# Substitutions in a Minibinder Against a Winged Helix-Turn-Helix Regulator

Phenylalanine is the signature residue of this site, recurring along its helices to form an oily surface edged with charged side chains. The target is a winged helix-turn-helix transcriptional regulator from Halonatronomonas betaini.

Target sequence: MHDKFAYFFKSFSHNSRNKILRLLAENQEMTVDALGKEMQINPSTISRHLNTLKMQGVVQMRVDAPSHYYSINETTIINNFKEFMEFLNFEEVENEIKE

The starting binder has 63 residues and three helices: MLSRDERIDAAVEFAKRRRESGGIGSPPFDEFLEILAAILRRRPNPELDRLLDKYVRIAERLQ

Predicted starting complex, target first:
């Protein structure tokens, strides 16, 4: 049973990336420069973290040239939580049947 | 009667307590729930509210 949930939840195991995600969730969307100012971290480091999060599917980006705005990919968050809840509900039903 | 924010907080605290006593959950899952809570506080989502309540009920039965 390879747990795809373990891979998804690993997206939330890095302190700096978690802080980026929290800021995006609270502010809807932010640029690299805004995140760098809030976290007092170089923009190049922020950009690298955002690329990792985007590859993991938890962050998305839109272009309003010349600006790049990053936000939480809410569809990914919601869908993975729903799938996890379906997994938990399935285990609940199996435990009741084994009576 | 718990407010919506209190129910969200309770779900996060419940996950933390279960992890500390050897139950389901993990630190990355706790952080995921915090992100979800932030999204829910910004705008209503009845489907997610229902799923969060269900998570607590299932987790209590798995104790």
């Amino acid at each position: 049973m390879h747990d795809k949930f373990a891979y998804f939840f690993k997206s939330f195991s890095h302190n700096s990336r978690n802080k980026i995600l929290r800021l995006l969730a609270e502010n809807q969307e932010m640029t690299v420069d805004a995140l760098g100012k809030e976290m007092q971290i170089n923009p190049s480091t922020i950009s690298r973290h955002l690329n990792t999060l985007k590859m993991q599917g938890v962050v998305q980006m839109r272009v309003d040239a010349p600006s790049h705005y990053y936000s939480i990919n809410e569809t990914t968050i919601i869908n993975n939580f729903k799938e996890f809840m379906e997994f938990l509900n399935f285990e609940e039903v199996e435990n009741e049947i084994k009576e | 009667m718990l407010s919506r924010d209190e129910r969200i907080d309770a779900a996060v605290e419940f996950a933390k307590r279960r992890r500390e006593s050897g139950g389901i959950g993990s630190p990355p899952f706790d952080e995921f729930l915090e992100i979800l809570a932030a999204i829910l506080r910004r705008r209503p989502n009845p489907e997610l509210d229902r799923l969060l309540d269900k998570y607590v009920r299932i987790a209590e039965r798995l104790q």

All structures and binding outcomes here are computed predictions, not measurements. Each design is made from, and compared with, the best so far, called the reference.

1. The substitution p.Arg43His alters a binder loop residue that forms a salt bridge with target Glu74. With it in place, predicted binding is about the same as for the reference, which stays. Histidine, shorter and mostly uncharged, only grazes Glu74, so this bridge seems dispensable here.

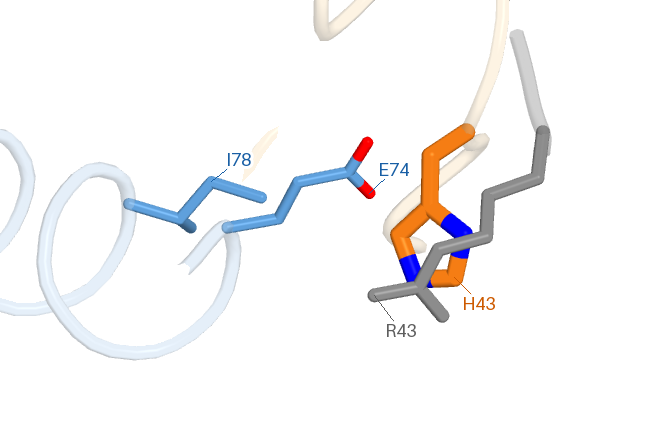
The p.Arg43His site near target Glu74 and Ile78, with the old binder overlaid on the new pose; close-ups show old side chains gray, new ones orange and target residues blue. Only one of the repeated predictions is pictured each time, with dashes for its possible hydrogen bonds; a bond that most other predictions lack is treated as absent in the text.

2. In p.Ala38Met + p.Leu48Tyr + p.Ile58Lys, the original residues respectively graze target Ala25 and Glu26, rest on target Ile78, and meet target Leu88 and Asn89. Computed binding comes out about equal, and the reference is kept. The binder shifts: Met38 covers target Arg22, Ala25 and Glu26, Tyr48 hydrogen-bonds to target Glu74, and Lys58 reaches target Val93. Salt bridges lost elsewhere may offset these gains.

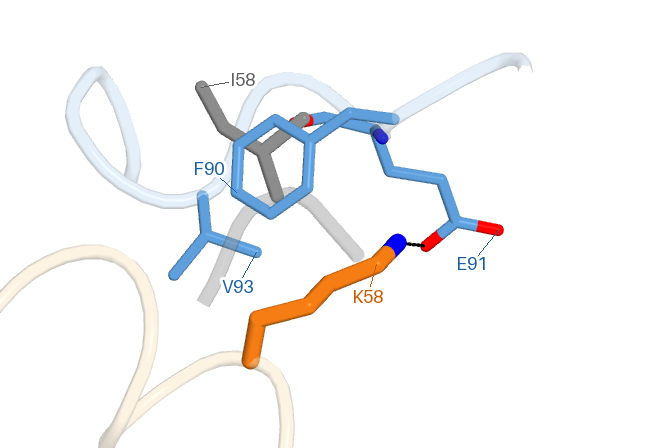
The p.Ile58Lys site with target Phe90, Glu91 and Val93, old binder overlaid on the new pose.

3. The p.Lys54Arg design changes a third-helix residue lying against target Met85 and Asn89. It is predicted to bind neither more strongly nor more weakly, and is set aside. Arginine keeps the charge but hardly reaches either partner, suggesting that these contacts contribute little.

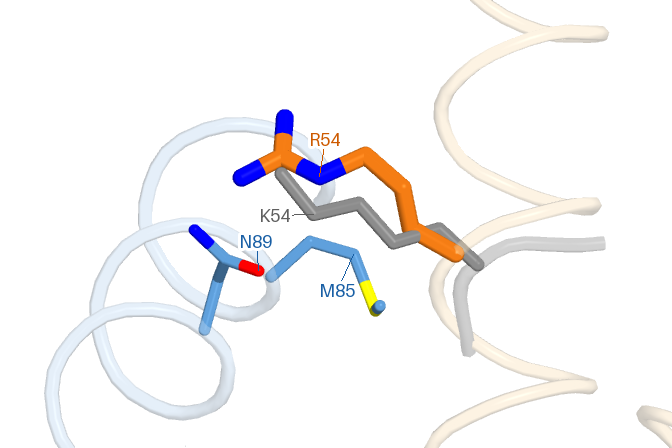
The p.Lys54Arg site with target Met85 and Asn89.

4. In p.Ile24Phe + p.Ala38Ile + p.Leu48Arg, the loop isoleucine initially touches target Leu88, the alanine grazes target Ala25 and Glu26, and the leucine meets target Ile78. Predicted binding strength grows, and this design becomes the reference. In a shifted pose, Phe24 adds target Phe87, Ile38 settles against Ala25 and Glu26, and Arg48 pairs with target Glu74 while retaining Ile78. Added nonpolar contact and charge pairing could both help, but their shares cannot be separated.

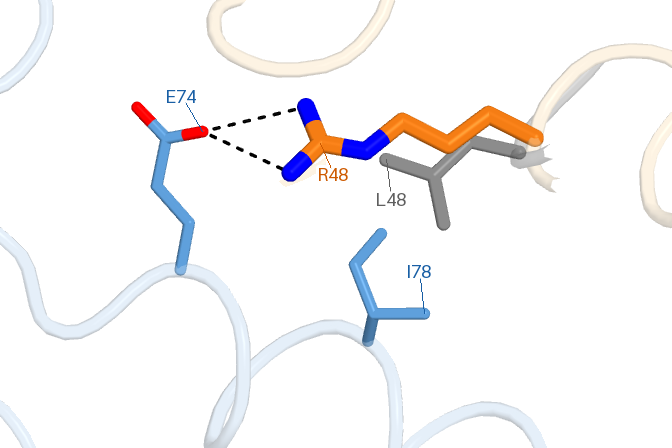
The p.Leu48Arg site with target Glu74 and Ile78, old binder overlaid on the new pose.

5. The design p.Ala15Met + p.Leu36Gln + p.Arg42Ala replaces an alanine against target Met85, a leucine against target Ile77 and Phe81, and an arginine hydrogen-bonded to the backbone of target Ala25 and Glu26. Modelled binding is greatly reduced, so the reference stands. Met15 gains Phe81, but Gln36 loses it, and Ala42 cannot make the side-chain hydrogen bonds. A polar amide in the oily center is one plausible cost.

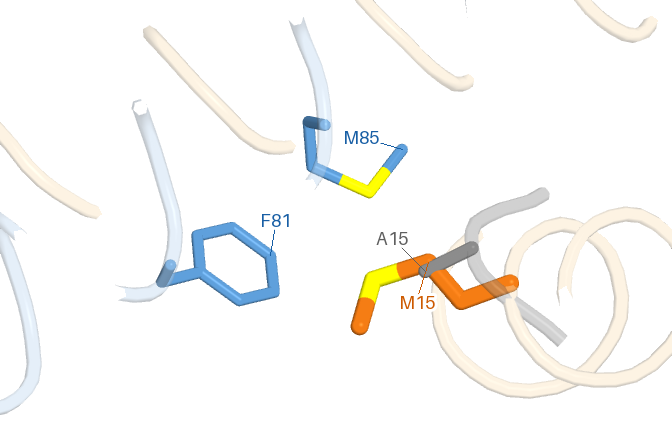
The p.Ala15Met site with target Phe81 and Met85.

6. The pair p.Ile38Asp + p.Arg48Tyr changes the residue lying on target Ala25 and Glu26 and one bridging to target Glu74. The prediction is strongly detrimental, and the pair is dropped. No reliable binding pose emerges, so new contacts cannot be assigned. Tyr48 was tolerated in design 2, which casts suspicion on placing aspartate beside the like-charged Glu26.

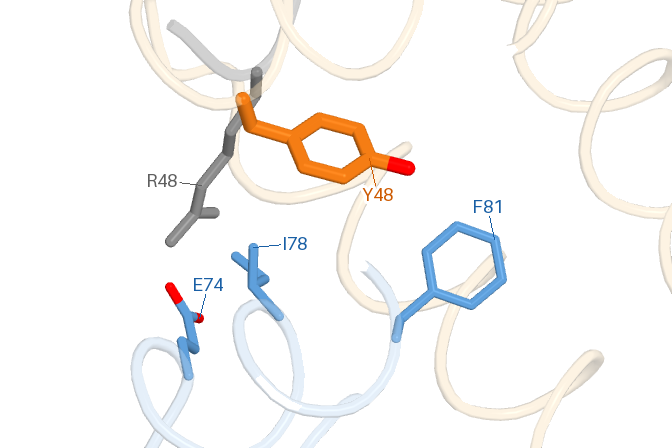
The p.Arg48Tyr site with target Glu74, Ile78 and Phe81.

7. The substitution p.Arg42Lys changes the second-helix arginine that bonds to the backbone of target Ala25 and Glu26 and touches target Gln28. With lysine in place, predicted binding is stronger, giving a new reference. Lys42 forms a salt bridge with Glu26, while binder Arg43 takes over the contacts with Ala25 and Gln28. The gain probably comes from adding a charge pair while a neighbor maintains backbone bonding.

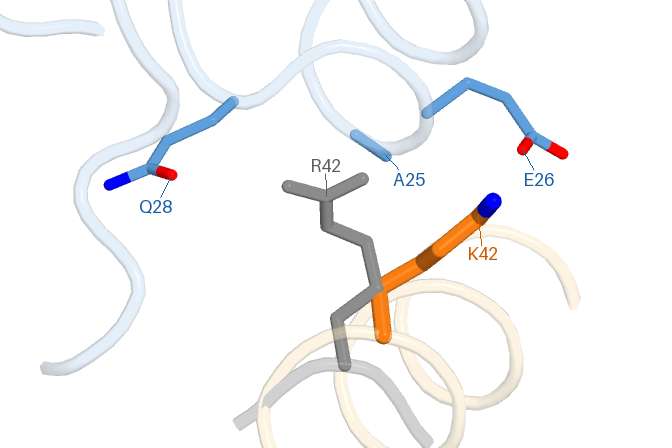
The p.Arg42Lys site with target Ala25, Glu26 and Gln28.

8. In p.Phe29Met + p.Glu31Val + p.Lys54Glu, the phenylalanine starts against target Phe9 and Phe84, while the glutamate and lysine bridge to target Arg22 and Glu86, respectively. Computed binding comes out far weaker, and the design is discarded. Met29 keeps both aromatic partners, but Val31 loses its bridge and Glu54 has no lasting contact. The broken charge pairs may be responsible, as may the missing ring.

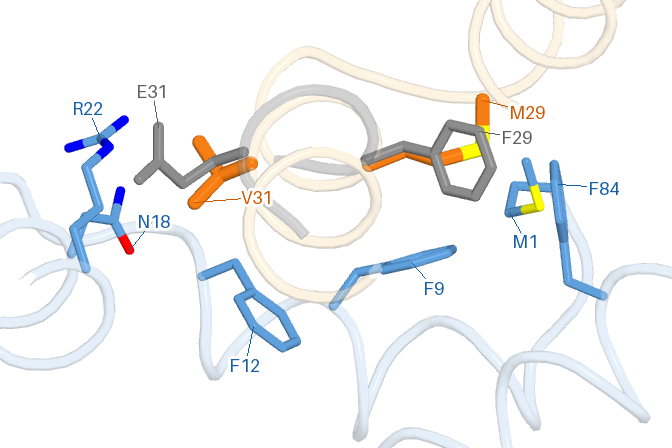
The p.Glu31Val and p.Phe29Met sites with target Phe9, Phe12, Asn18, Arg22 and Phe84.

9. The p.Glu13Asp + p.Arg19Ala design alters the first helix, where the glutamate has no stable target contact and the arginine just brushes target Phe84 and Leu88. It is predicted to be much the stronger binder and becomes the reference. Contacts are essentially unchanged and do not explain the gain. Removing a bulky charge from beside an oily patch might help, but neither substitution is tested alone.

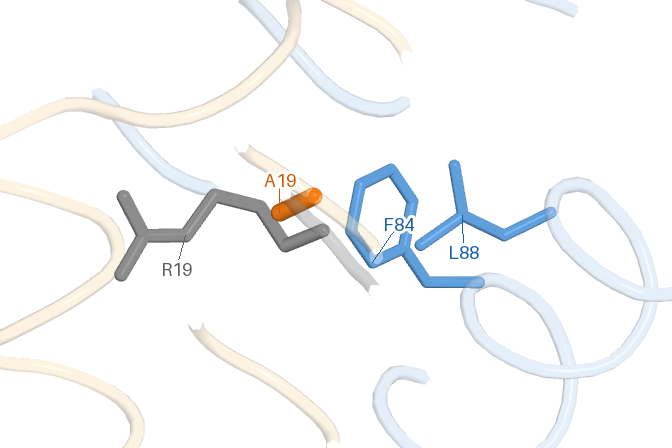
The p.Arg19Ala site with target Phe84 and Leu88.

10. The design p.Phe24Leu + p.Ile39Val + p.Arg48Leu replaces a ring touching target His2, Phe84, Phe87 and Leu88, an isoleucine touching target Ile72, Glu74 and Ile77, and an arginine paired with Glu74. Predicted binding strength shrinks sharply, and the reference holds. Leu24 loses His2 and Leu88, Val39 loses Ile77, and Leu48 gives up the salt bridge. The smaller side chains apparently cover the site less well.

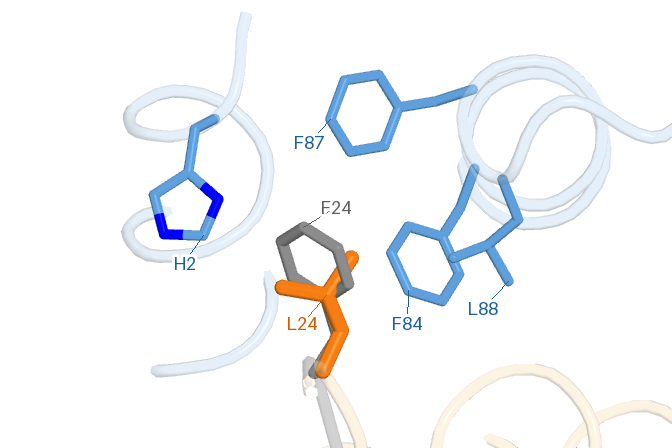
The p.Phe24Leu site with target His2, Phe84, Phe87 and Leu88.

11. In p.Phe24Asp + p.Ile38Val + p.Leu51Gln, the same ring changes along with the isoleucine on target Ala25 and Glu26 and a leucine on target Phe81 and Lys82. Modelled binding is much reduced, and none of these is retained. Val38 keeps its partners, whereas Asp24 scarcely touches the target and Gln51 makes no steady contact. Polar groups probably suit these aromatic patches poorly.

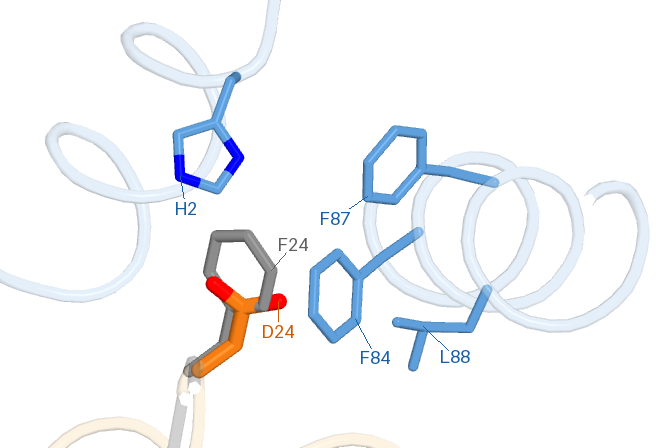
The p.Phe24Asp site with target His2, Phe84, Phe87 and Leu88.

12. The design p.Ala19Gly + p.Pro28Ala + p.Leu52Ile changes an alanine grazing target Phe84 and Leu88, a proline on target Phe9, Phe12 and Ser13, and a leucine without lasting target contact. The computed verdict is beneficial, making this the reference. Ala28 keeps Phe12 and Ser13, while binder Phe24 now reaches Phe9 and binder Ala15 reaches target Phe81. Gly19 and Ile52 gain no partners, but the trimmed side chains may let others seat more closely.

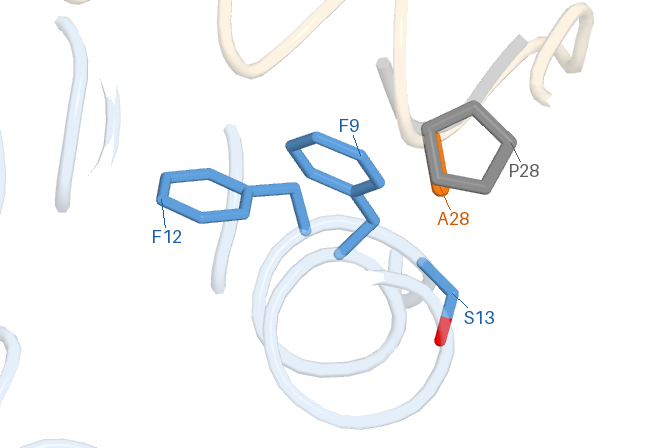
The p.Pro28Ala site with target Phe9, Phe12 and Ser13.

13. In p.Ala28Ile + p.Arg43Tyr + p.Arg48Ile, the alanine initially lies on target Phe12 and Ser13, and both arginines pair with target Glu74. With these substitutions, predicted binding is far weaker, so the reference remains. Ile28 keeps its partners, Tyr43 disengages, and Ile48 meets target Ile78 and Lys82. Losing both bridges may cost more than losing one did in design 1, and bulk at 28 may displace binder Phe24, which leaves target His2 and Phe9.

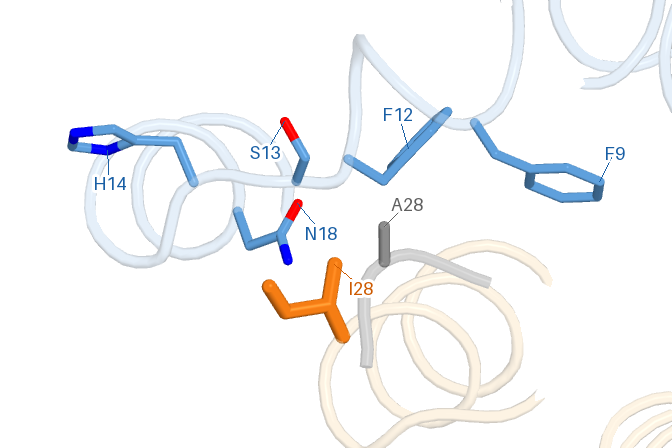
The p.Ala28Ile site with target Phe9, Phe12, Ser13, His14 and Asn18.

14. The pair p.Phe14Tyr + p.Ala15Gly alters first-helix neighbors on target Met85, the alanine also touching target Phe81. Computed binding comes out about equal, and the reference is unchanged. Tyr14 preserves the ring contact, while Gly15 largely withdraws. New contacts nearby, including binder Leu33 on Phe81, may compensate.

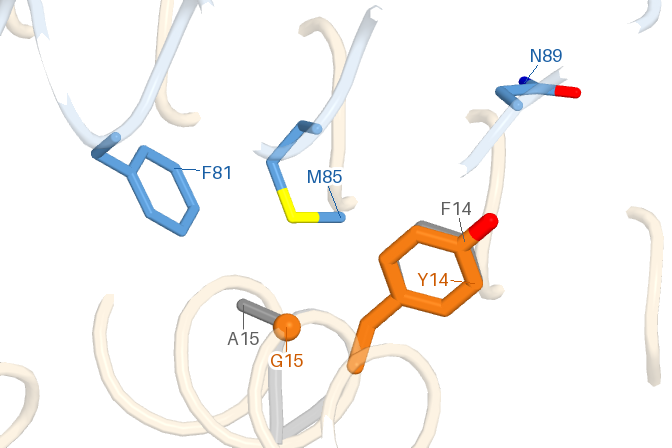
The p.Ala15Gly and p.Phe14Tyr sites with target Phe81, Met85 and Asn89.

15. The p.Glu31Trp + p.Arg48Glu + p.Leu51Arg design replaces the partners of target Arg22 and Glu74 and the leucine on target Phe81 and Lys82. It is predicted to be the weaker binder and is not kept. Trp31 touches Arg22 without pairing charges, Glu48 retains only target Ile78, and Arg51 only Lys82. Like charges near Glu74 and Lys82 plausibly add to the cost of the lost bridges.

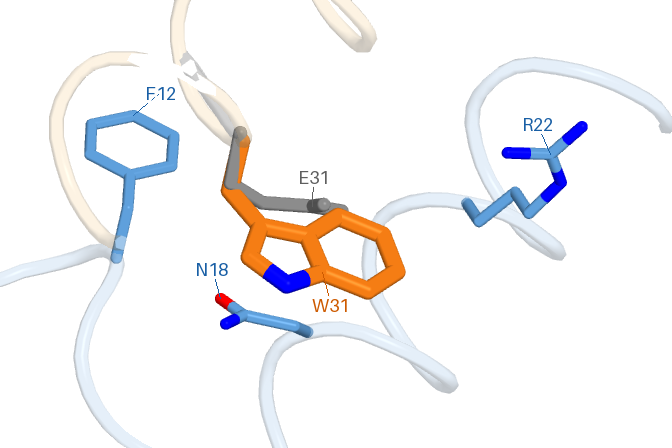
The p.Glu31Trp site with target Phe12, Asn18 and Arg22.

16. In p.Arg18Leu + p.Glu31Gln + p.Phe32Ile, the first two residues originally bridge to target Glu92 and Arg22, and the ring nestles among target Phe8, Phe9, Phe12, Ile77 and Phe81. Predicted binding strength shrinks greatly, and the reference stays. Both bridges vanish, and Ile32 no longer reaches Ile77 or Phe81. Isoleucine seems too small to span this pocket, although the lost charges could matter as much.

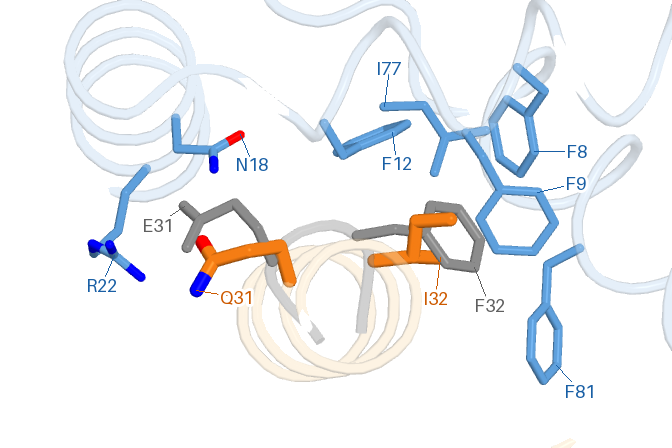
The p.Phe32Ile and p.Glu31Gln sites with target Phe8, Phe9, Phe12, Asn18, Arg22, Ile77 and Phe81.

The best design overall is design 12, which has a confidently modelled interface and far stronger predicted binding than the start. It carries p.Glu13Asp + p.Arg19Gly + p.Ile24Phe + p.Pro28Ala + p.Ala38Ile + p.Arg42Lys + p.Leu48Arg + p.Leu52Ile.

Final sequence: MLSRDERIDAAVDFAKRRGESGGFGSPAFDEFLEILAIILRKRPNPERDRLIDKYVRIAERLQ

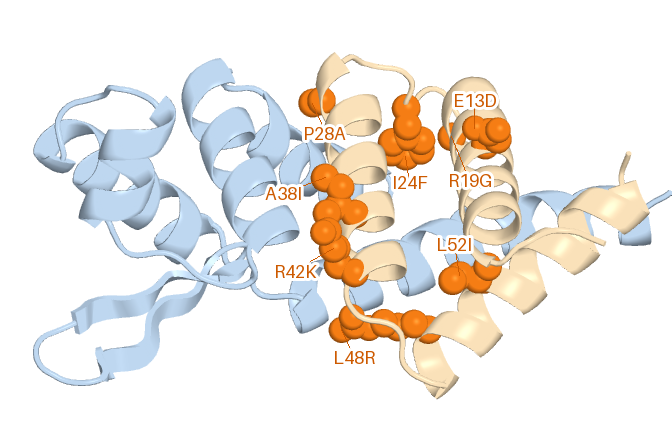
The final complex, with the target pale blue, the binder pale orange and side chains that differ from the start as orange spheres.

The predictions favor a binder that covers the target's phenylalanines with aromatic rings at positions 24, 29 and 32, supported by aliphatic side chains at 35, 36, 38, 39 and 51. Small residues appear to suit binder positions 19 and 28. Around this center, they favor complementary charges: binder Lys42 with target Glu26, Arg48 and Arg43 with target Glu74, Glu31 with target Arg22, and Arg18 with target Glu92. Among the gains, only that from Lys42 is isolated, so the other preferences rest on contacts and combined substitutions. The features to avoid are polar or undersized side chains on the aromatic surface, acids beside target Glu26 or Glu74, and the loss of several salt bridges at once.